# A nanobody against holo-[acyl-carrier-protein] synthase

The target was bacterial holo-[acyl-carrier-protein] synthase.

Target sequence: MRVGCDIIAISRIEKIHSRHGKNFLDKFLNPKEQILIKNPATLAGLWAAKEAASKALGVGICELCSFFDIEISKDEKNAPKLKYSQKITKDFNITQTSLSISHDNGFAIAIVAVV

Starting nanobody, numbered sequentially along the chain: QVQLQESGGGLVQAGGSLRLSCVASGRSFILYNAVWFRQAPGKERKFVAAITDRRIEYAESVKGRFTISRDNAKNTVHLQMNSLKPEDTAVYYCHSVDHKTLKSYWGKGTQVTVSS

Co-folded model of the target and the binder:
Amino acid sequence: MRVGCDIIAISRIEKIHSRHGKNFLDKFLNPKEQILIKNPATLAGLWAAKEAASKALGVGICELCSFFDIEISKDEKNAPKLKYSQKITKDFNITQTSLSISHDNGFAIAIVAVV
Amino acid sequence: QVQLQESGGGLVQAGGSLRLSCVASGRSFILYNAVWFRQAPGKERKFVAAITDRRIEYAESVKGRFTISRDNAKNTVHLQMNSLKPEDTAVYYCHSVDHKTLKSYWGKGTQVTVSS
Repeated sequence: MRVGCDIIAISRIEKIHSRHGKNFLDKFLNPKEQILIKNPATLAGLWAAKEAASKALGVGICELCSFFDIEISKDEKNAPKLKYSQKITKDFNITQTSLSISHDNGFAIAIVAVV
Repeated sequence: QVQLQESGGGLVQAGGSLRLSCVASGRSFILYNAVWFRQAPGKERKFVAAITDRRIEYAESVKGRFTISRDNAKNTVHLQMNSLKPEDTAVYYCHSVDHKTLKSYWGKGTQVTVSS
């Protein structure tokens, strides 16, 4: 089992977003993922989730694992779900993923578990 | 103040075509991104297609039959639906996130009914 975690200040995400606008969203979210955004806190949560997912692989966001190798969605109970690209899934022998996102007191945290 | 309005739904025979439109109103709101969802009676809302300036995505069930496009001059997103099947019957909703405010907006939906 592999685990990745990331925590980020929502205000830092707000600053990046205010400076770069839509280019920031396009940098790390595909169109389907952008609809998950409801406010700066959910945007920070999506960022943290992708960082945590890449850390769970032991690599971080890089040539081996880009933001677009990681897809976040919601299930029928509105719980966040995470999927890696086929290439990553094969290369790391991934059979299961789990994602949890939380916000409190101006921070977003995400935890990703991979089997 | 921001409103999304879907149009173009109706009744059509299987194999037919419909073109849905989603128009955004509001002085500062640019329909930069848009997602089409559909919801059949008693079912959960399901993803159909999405567009931004840089990327387009489709649900597997509609690839090759549906085409999403954007008309920036009219602040409108379209969903061209060809080769319609009875299982495409649903209320179709347009959804968008304002890239400046990060607020999300839903339209009221437009009914599409495909008869066999």

Every structure and binding effect here came from computation, so take them as plausible estimates rather than measurements.

## 1. Y32L + H99I

Let's begin with the binder's Tyr32, in CDR1, which hydrogen-bonded to the target's Asp26, and His99, in CDR3, whose backbone bonded to the target's His17. Both rested against the target's Lys22.

Predicted binding for Y32L + H99I was far weaker than for the baseline, our starting design. No reliable pose emerged. Leucine cannot make tyrosine's side-chain hydrogen bond, but either replacement could have been responsible.

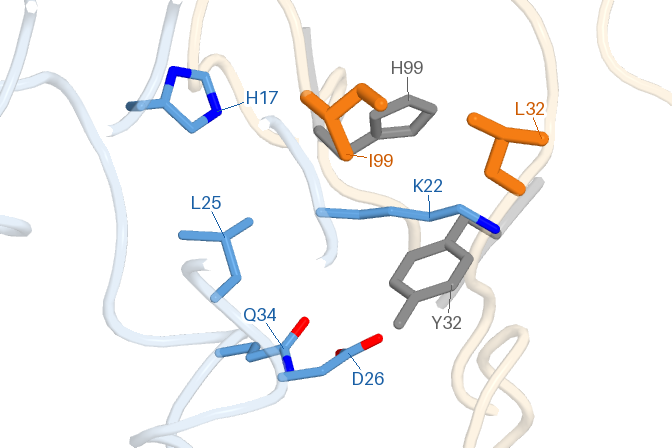
Y32L + H99I near target His17, Lys22 and Asp26, with old side chains gray, new ones orange and target residues blue. Dashes in these pictures mark polar contacts in a single prediction; only those that persist from model to model count as bonds in the text.

## 2. T52Y + L102F

Thr52, in CDR2, lay against the target's Pro31. Leu102, in CDR3, nestled among the target's His17, Leu25, Ile37, Asn39, Pro40 and Leu43.

T52Y + L102F was likely a major setback. The binder's placement became uncertain. Both side chains grew, so crowding at one site was plausible.

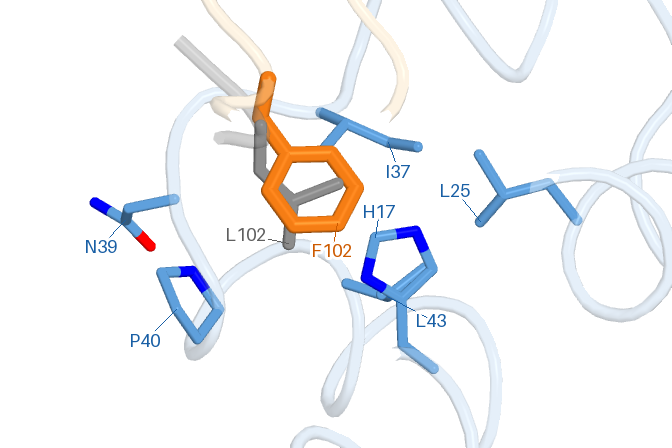
L102F among target His17, Leu25, Ile37, Asn39, Pro40 and Leu43.

## 3. S104V

Ser104, in CDR3, only grazed the target's Ile37.

With S104V, much of the predicted affinity was lost, along with any dependable pose. So faint a contact hardly explains that, though a branched, nonpolar side chain may have suited the loop poorly.

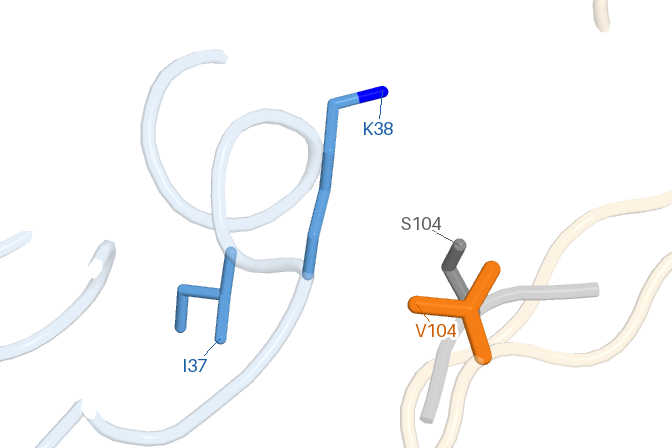
S104V beside target Ile37 and Lys38.

## 4. E57W

Glu57, in CDR2, lay along the target's Asn30 and Pro31 and hydrogen-bonded to the backbone of Lys32.

Introducing E57W was predicted to weaken binding sharply. The complex could not be modelled with confidence. Tryptophan presumably lacked the carboxylate's ability to accept a backbone hydrogen bond.

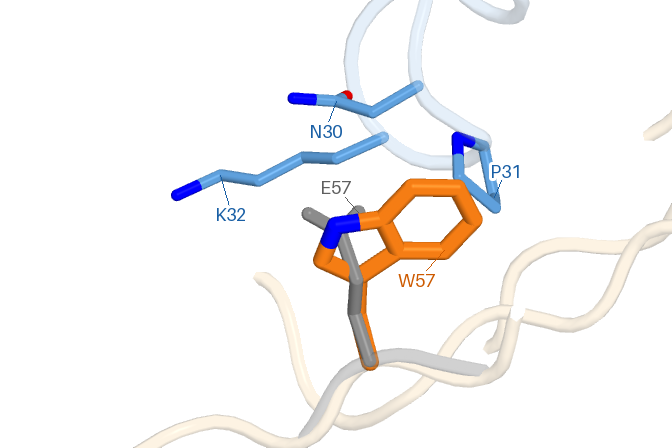
E57W, laid onto the earlier design's pose, near target Asn30, Pro31 and Lys32.

## 5. D53E + E57R

Here Glu57's contacts with the target's Asn30 through Lys32 were again in play, alongside Asp53, in CDR2, which formed a salt bridge with the target's Lys22.

According to the prediction, D53E + E57R made the binder much worse at holding the target. No clear pose remained. Arginine may have been unwelcome beside the positive Lys32, or the longer Glu53 may have fitted poorly.

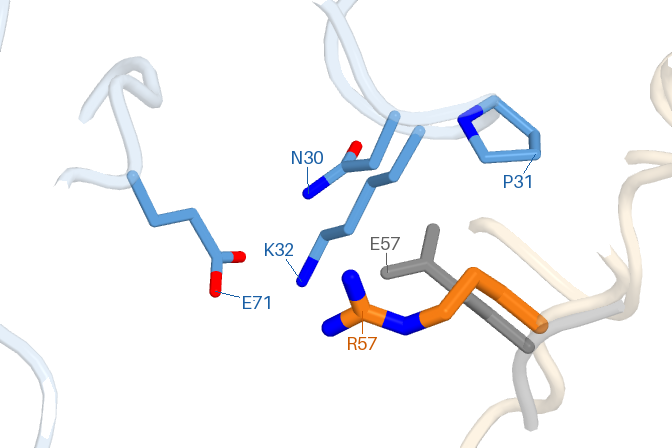
E57R near target Asn30, Pro31, Lys32 and Glu71.

## 6. D53Y + R55Q

This variant replaced Asp53, the partner of the target's Lys22, and Arg55, in CDR2, which leaned on the target's Pro31 and Phe68.

Once D53Y + R55Q was introduced, the nanobody became a far weaker binder in the prediction, with no trustworthy pose. Both charges were gone, and we cannot separate their effects.

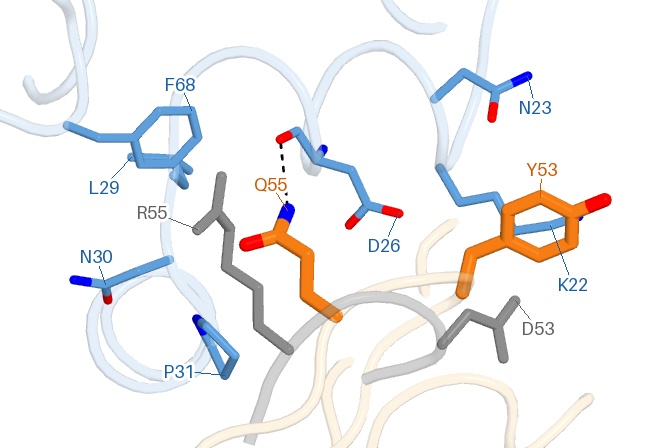
D53Y + R55Q near target Lys22, Asp26, Pro31 and Phe68.

## 7. Y32R + S104N

Back to Tyr32, which met the target's Lys22 and Asp26, and Ser104, at the edge of the target's Ile37.

Computed binding strength for Y32R + S104N seemed lower than for the baseline. The pose was unresolved. Arginine could in principle pair with Asp26, but perhaps it could not stand in for a ring against Lys22. Asparagine's share was unknown.

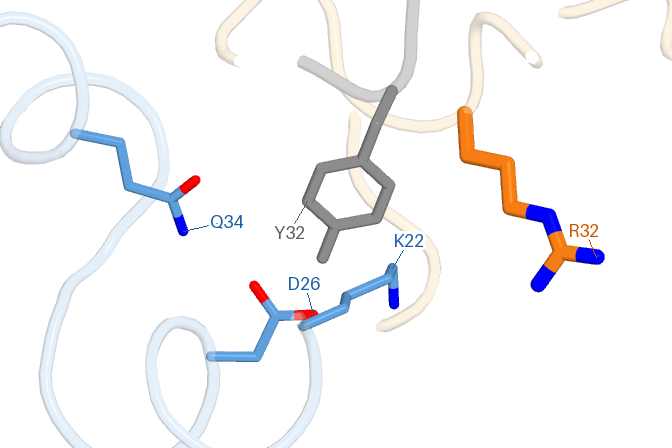
Y32R near target Lys22, Asp26 and Gln34.

## 8. Y32F

This replacement removed only the hydroxyl of Tyr32, the residue that touched the target's Lys22 and bonded to Asp26.

Y32F was likely a setback. Even with the ring preserved, no convincing pose appeared. That points to the hydroxyl's bond with Asp26, and fits the leucine and arginine variants too.

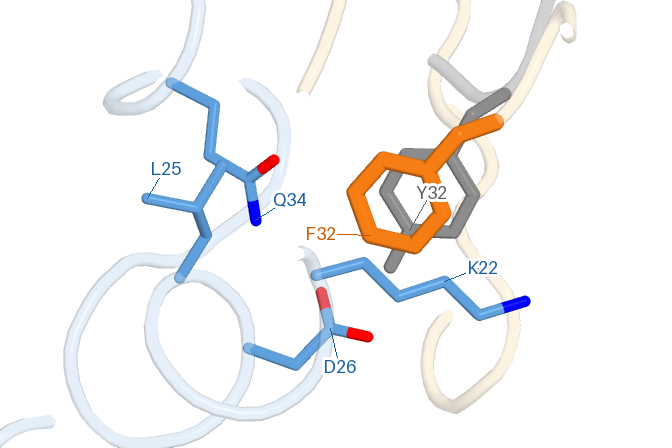
Y32F near target Lys22, Leu25, Asp26 and Gln34.

## 9. R54N

Arg54, in CDR2, lay against the target's Asp26 and formed a salt bridge with it.

As a result of R54N, predicted affinity was neither gained nor lost, and the baseline stayed. Asn54 made no lasting contact with the target. The salt bridge was apparently dispensable, perhaps because water competes well for exposed charges.

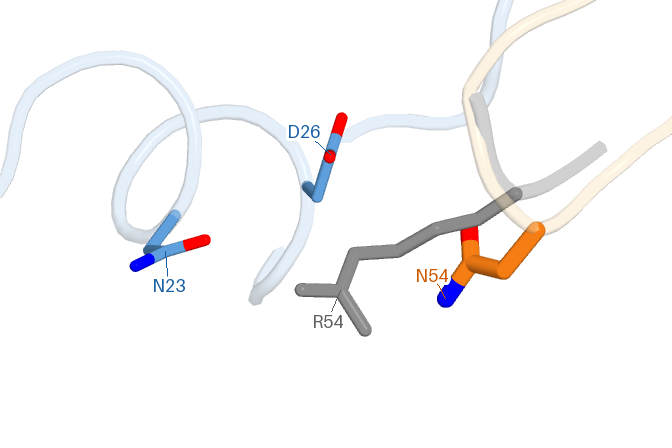
R54N near target Asn23 and Asp26.

## 10. L102F

Now consider L102F alone. Leu102 occupied the largely hydrophobic patch around the target's Leu25, Ile37, Pro40 and Leu43.

With this replacement, binding was predicted to improve greatly, and the variant became the baseline. Phe102 met the target's His17 and the loop from Ile37 to Pro40, now including Lys38. The broad ring probably covered this surface better, even though the binder's Asn33 lost its hydrogen bond to the target's Gln34. Looking back, T52Y was the likely problem in variant 2.

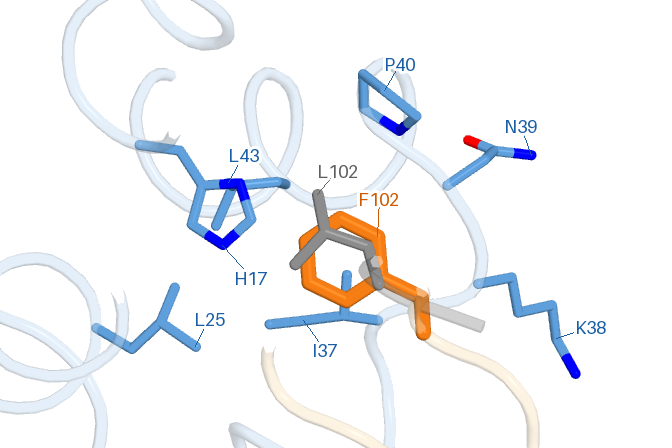
L102F among target His17, Leu25, Ile37, Lys38, Asn39, Pro40 and Leu43.

## 11. R55G + H99Y

In this baseline, Arg55 touched the target's Pro31 and Phe68 and hydrogen-bonded to Asn30. His99 still met the target's His17 and Lys22.

According to the prediction, R55G + H99Y left the binder worse at holding the target. Tyr99 preserved histidine's contacts, whereas Gly55 merely brushed Pro31. The binder's Arg54 reached Phe68 and its Glu57 bonded to Asn30, but these apparently did not make up for the missing arginine.

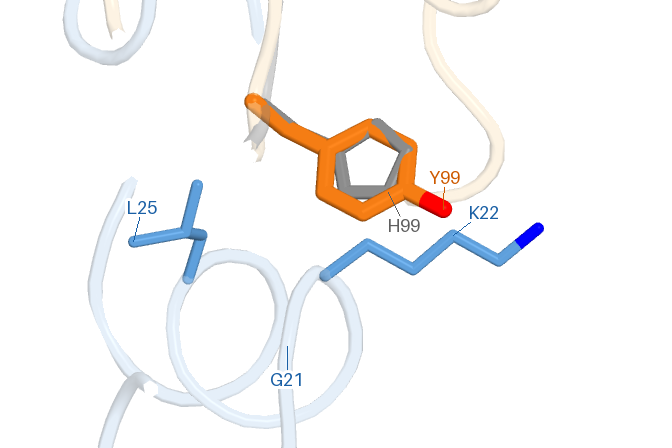
H99Y beside target Gly21, Lys22 and Leu25.

## 12. R55G + E57D

Arg55 bridged the target's Asn30, Pro31 and Phe68. Glu57 followed the target's Asn30 through Lys32, bonding to the Lys32 backbone, and sat near the like-charged Glu71.

With R55G + E57D in place, the nanobody became a much weaker binder in the computation. It had no settled pose. Aspartate may have fallen short of the backbone, though losing arginine could have been enough.

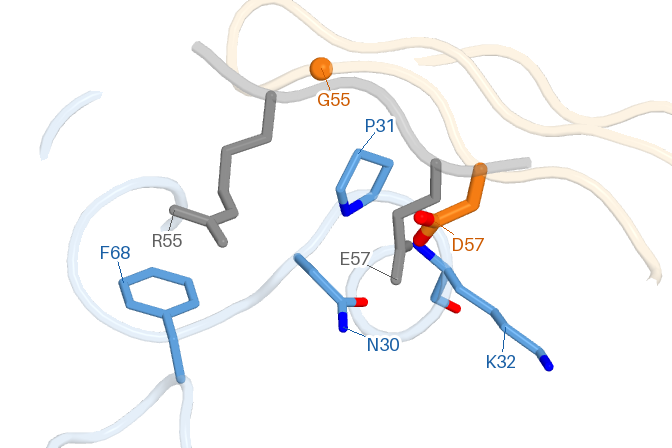
R55G + E57D near target Asn30, Pro31, Lys32 and Phe68.

## 13. R55G

Next came R55G by itself, removing the side chain that touched the target's Asn30, Pro31 and Phe68.

Predicted binding strength fell far below the baseline's, and the pose was indeterminate. This baseline evidently depended on Arg55, so we cannot pin variant 12 on aspartate. Variant 11's milder loss suggests that Tyr99 had cushioned the change.

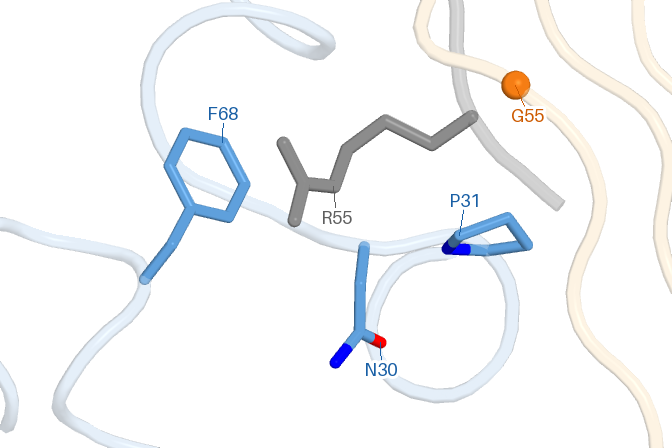
R55G near target Asn30, Pro31 and Phe68.

## 14. N33L + H99Y

Asn33, in CDR1, now scarcely reached the target's Gln34 and Ile35. His99 lay on the target's Lys22, with its backbone bonded to His17.

N33L + H99Y was likely an improvement, and it became the baseline. Leu33 settled against Pro31 and Gln34, while Tyr99 kept the backbone bond and spread over Gly21 and Lys22. The binder's Tyr32 and Thr52 gained hydrogen bonds to Gln34 and Asp26, respectively. Fuller packing may explain the gain, but the credit belongs to the pair.

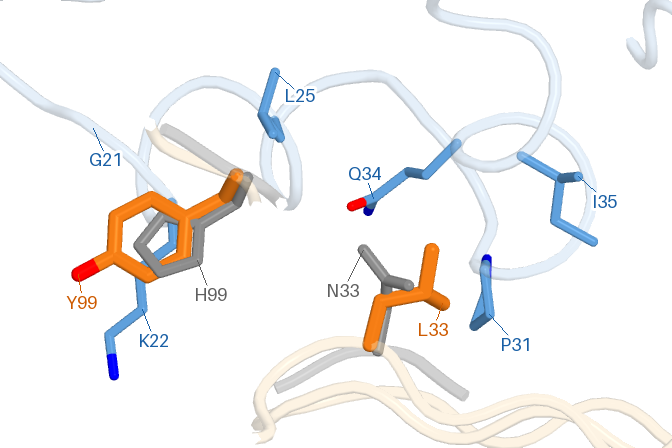
N33L + H99Y near target Gly21, Lys22, Pro31, Gln34 and Ile35.

## 15. R55G + S104H

By this point, Arg55 rested on the target's Pro31 and Phe68 without its Asn30 bond, and Ser104 had no persistent target contact.

As a result of R55G + S104H, predicted affinity was gained, giving a new baseline. His104 hydrogen-bonded to the backbone of the target's Ile37. Gly55 hardly touched Pro31, but the binder's Arg54 took over at Phe68, and its framework Phe47 reached Ile35.

Why was glycine tolerated now? Perhaps arginine was contributing less, and histidine's new bond outweighed its loss. We cannot conclude that glycine itself helped.

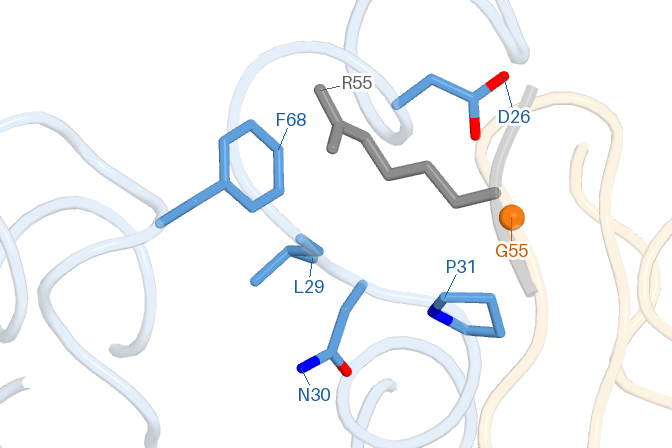
R55G near target Asp26, Asn30, Pro31 and Phe68.

## 16. L33M + D53G

Leu33 fitted against the target's Pro31, Gln34 and Ile35, while Asp53 now just skimmed the target's Asp26.

Introducing L33M + D53G was expected to weaken binding severely, so the baseline stood. Met33 kept Gln34 and reached Leu25 but left Pro31 and Ile35, and the binder's Phe47 also lost Ile35. Gly53 remained marginal at Asp26. Branched leucine may have fitted better, or another glycine may have loosened CDR2.

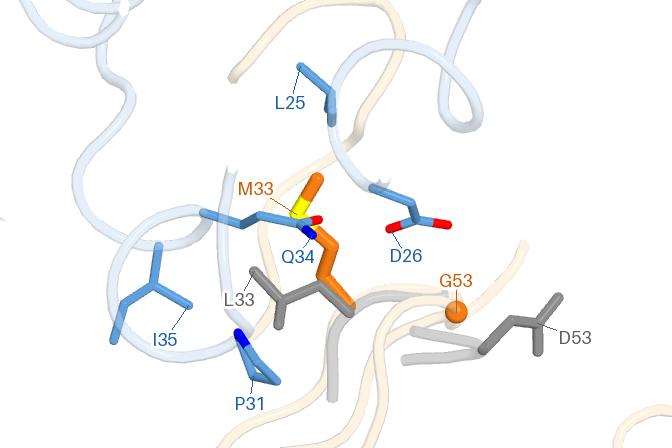
L33M + D53G near target Leu25, Asp26, Pro31, Gln34 and Ile35.

## 17. A50Q + T52S

Ala50 and Thr52, both in CDR2, sat against the target's Pro31.

According to the prediction, A50Q + T52S made the binder far worse at holding the target. No credible pose was found. Glutamine may have crowded the proline, or serine may have lacked threonine's useful methyl group.

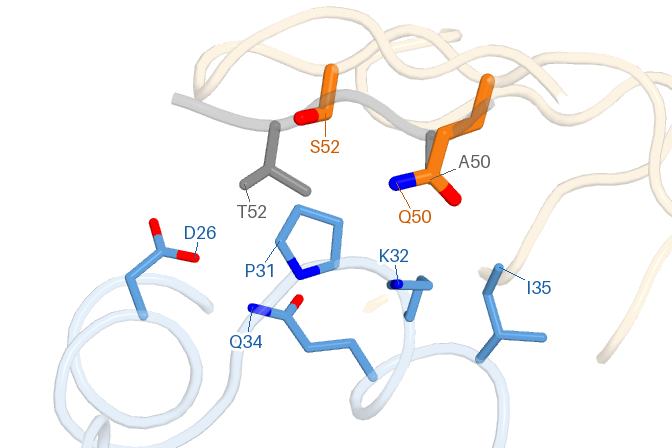
A50Q + T52S near target Pro31, Lys32, Gln34 and Ile35.

## What this target wants

The best design was variant 15, carrying N33L + R55G + H99Y + L102F + S104H. It had a confidently modelled interface and was predicted to bind far better than the start.

Final sequence: QVQLQESGGGLVQAGGSLRLSCVASGRSFILYLAVWFRQAPGKERKFVAAITDRGIEYAESVKGRFTISRDNAKNTVHLQMNSLKPEDTAVYYCHSVDYKTFKHYWGKGTQVTVSS

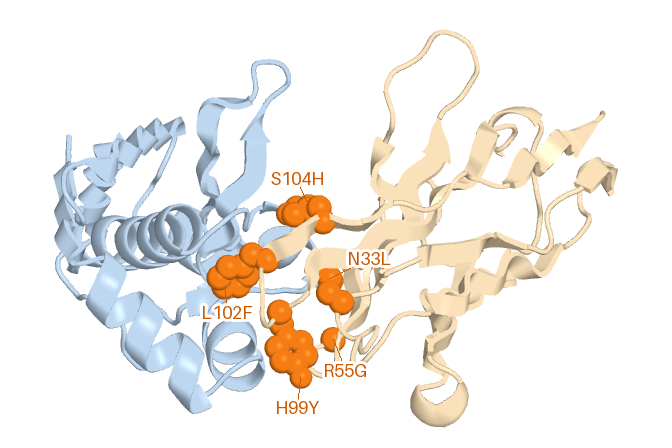
The final complex, with the target pale blue, the binder pale orange and side chains that differ from the start as orange spheres.

So what should you take away? The predictions favored phenylalanine at binder position 102, on the hydrophobic patch around the target's Leu25, Ile37 and Pro40. This was the only gain traced to a lone replacement on a baseline. They favored keeping Tyr32, with its hydroxyl for the target's Asp26, and Glu57 along the target's Asn30 through Lys32.

Around the target's Pro31 and Ile35, they favored close, mostly nonpolar packing from Leu33, the small Ala50 and Thr52, and the untested Val35, Phe37 and Phe47. In CDR3, Tyr99 on the target's Lys22 and His104 bonding to the Ile37 backbone each arrived within a successful pair.

The predictions argued against bulk at binder positions 52 and 57, valine at 104, and removing Arg55 without compensation elsewhere. Every variant that changed Asp53 also fared badly, though always with a second replacement. Arg54's salt bridge, by contrast, appeared optional in the starting design.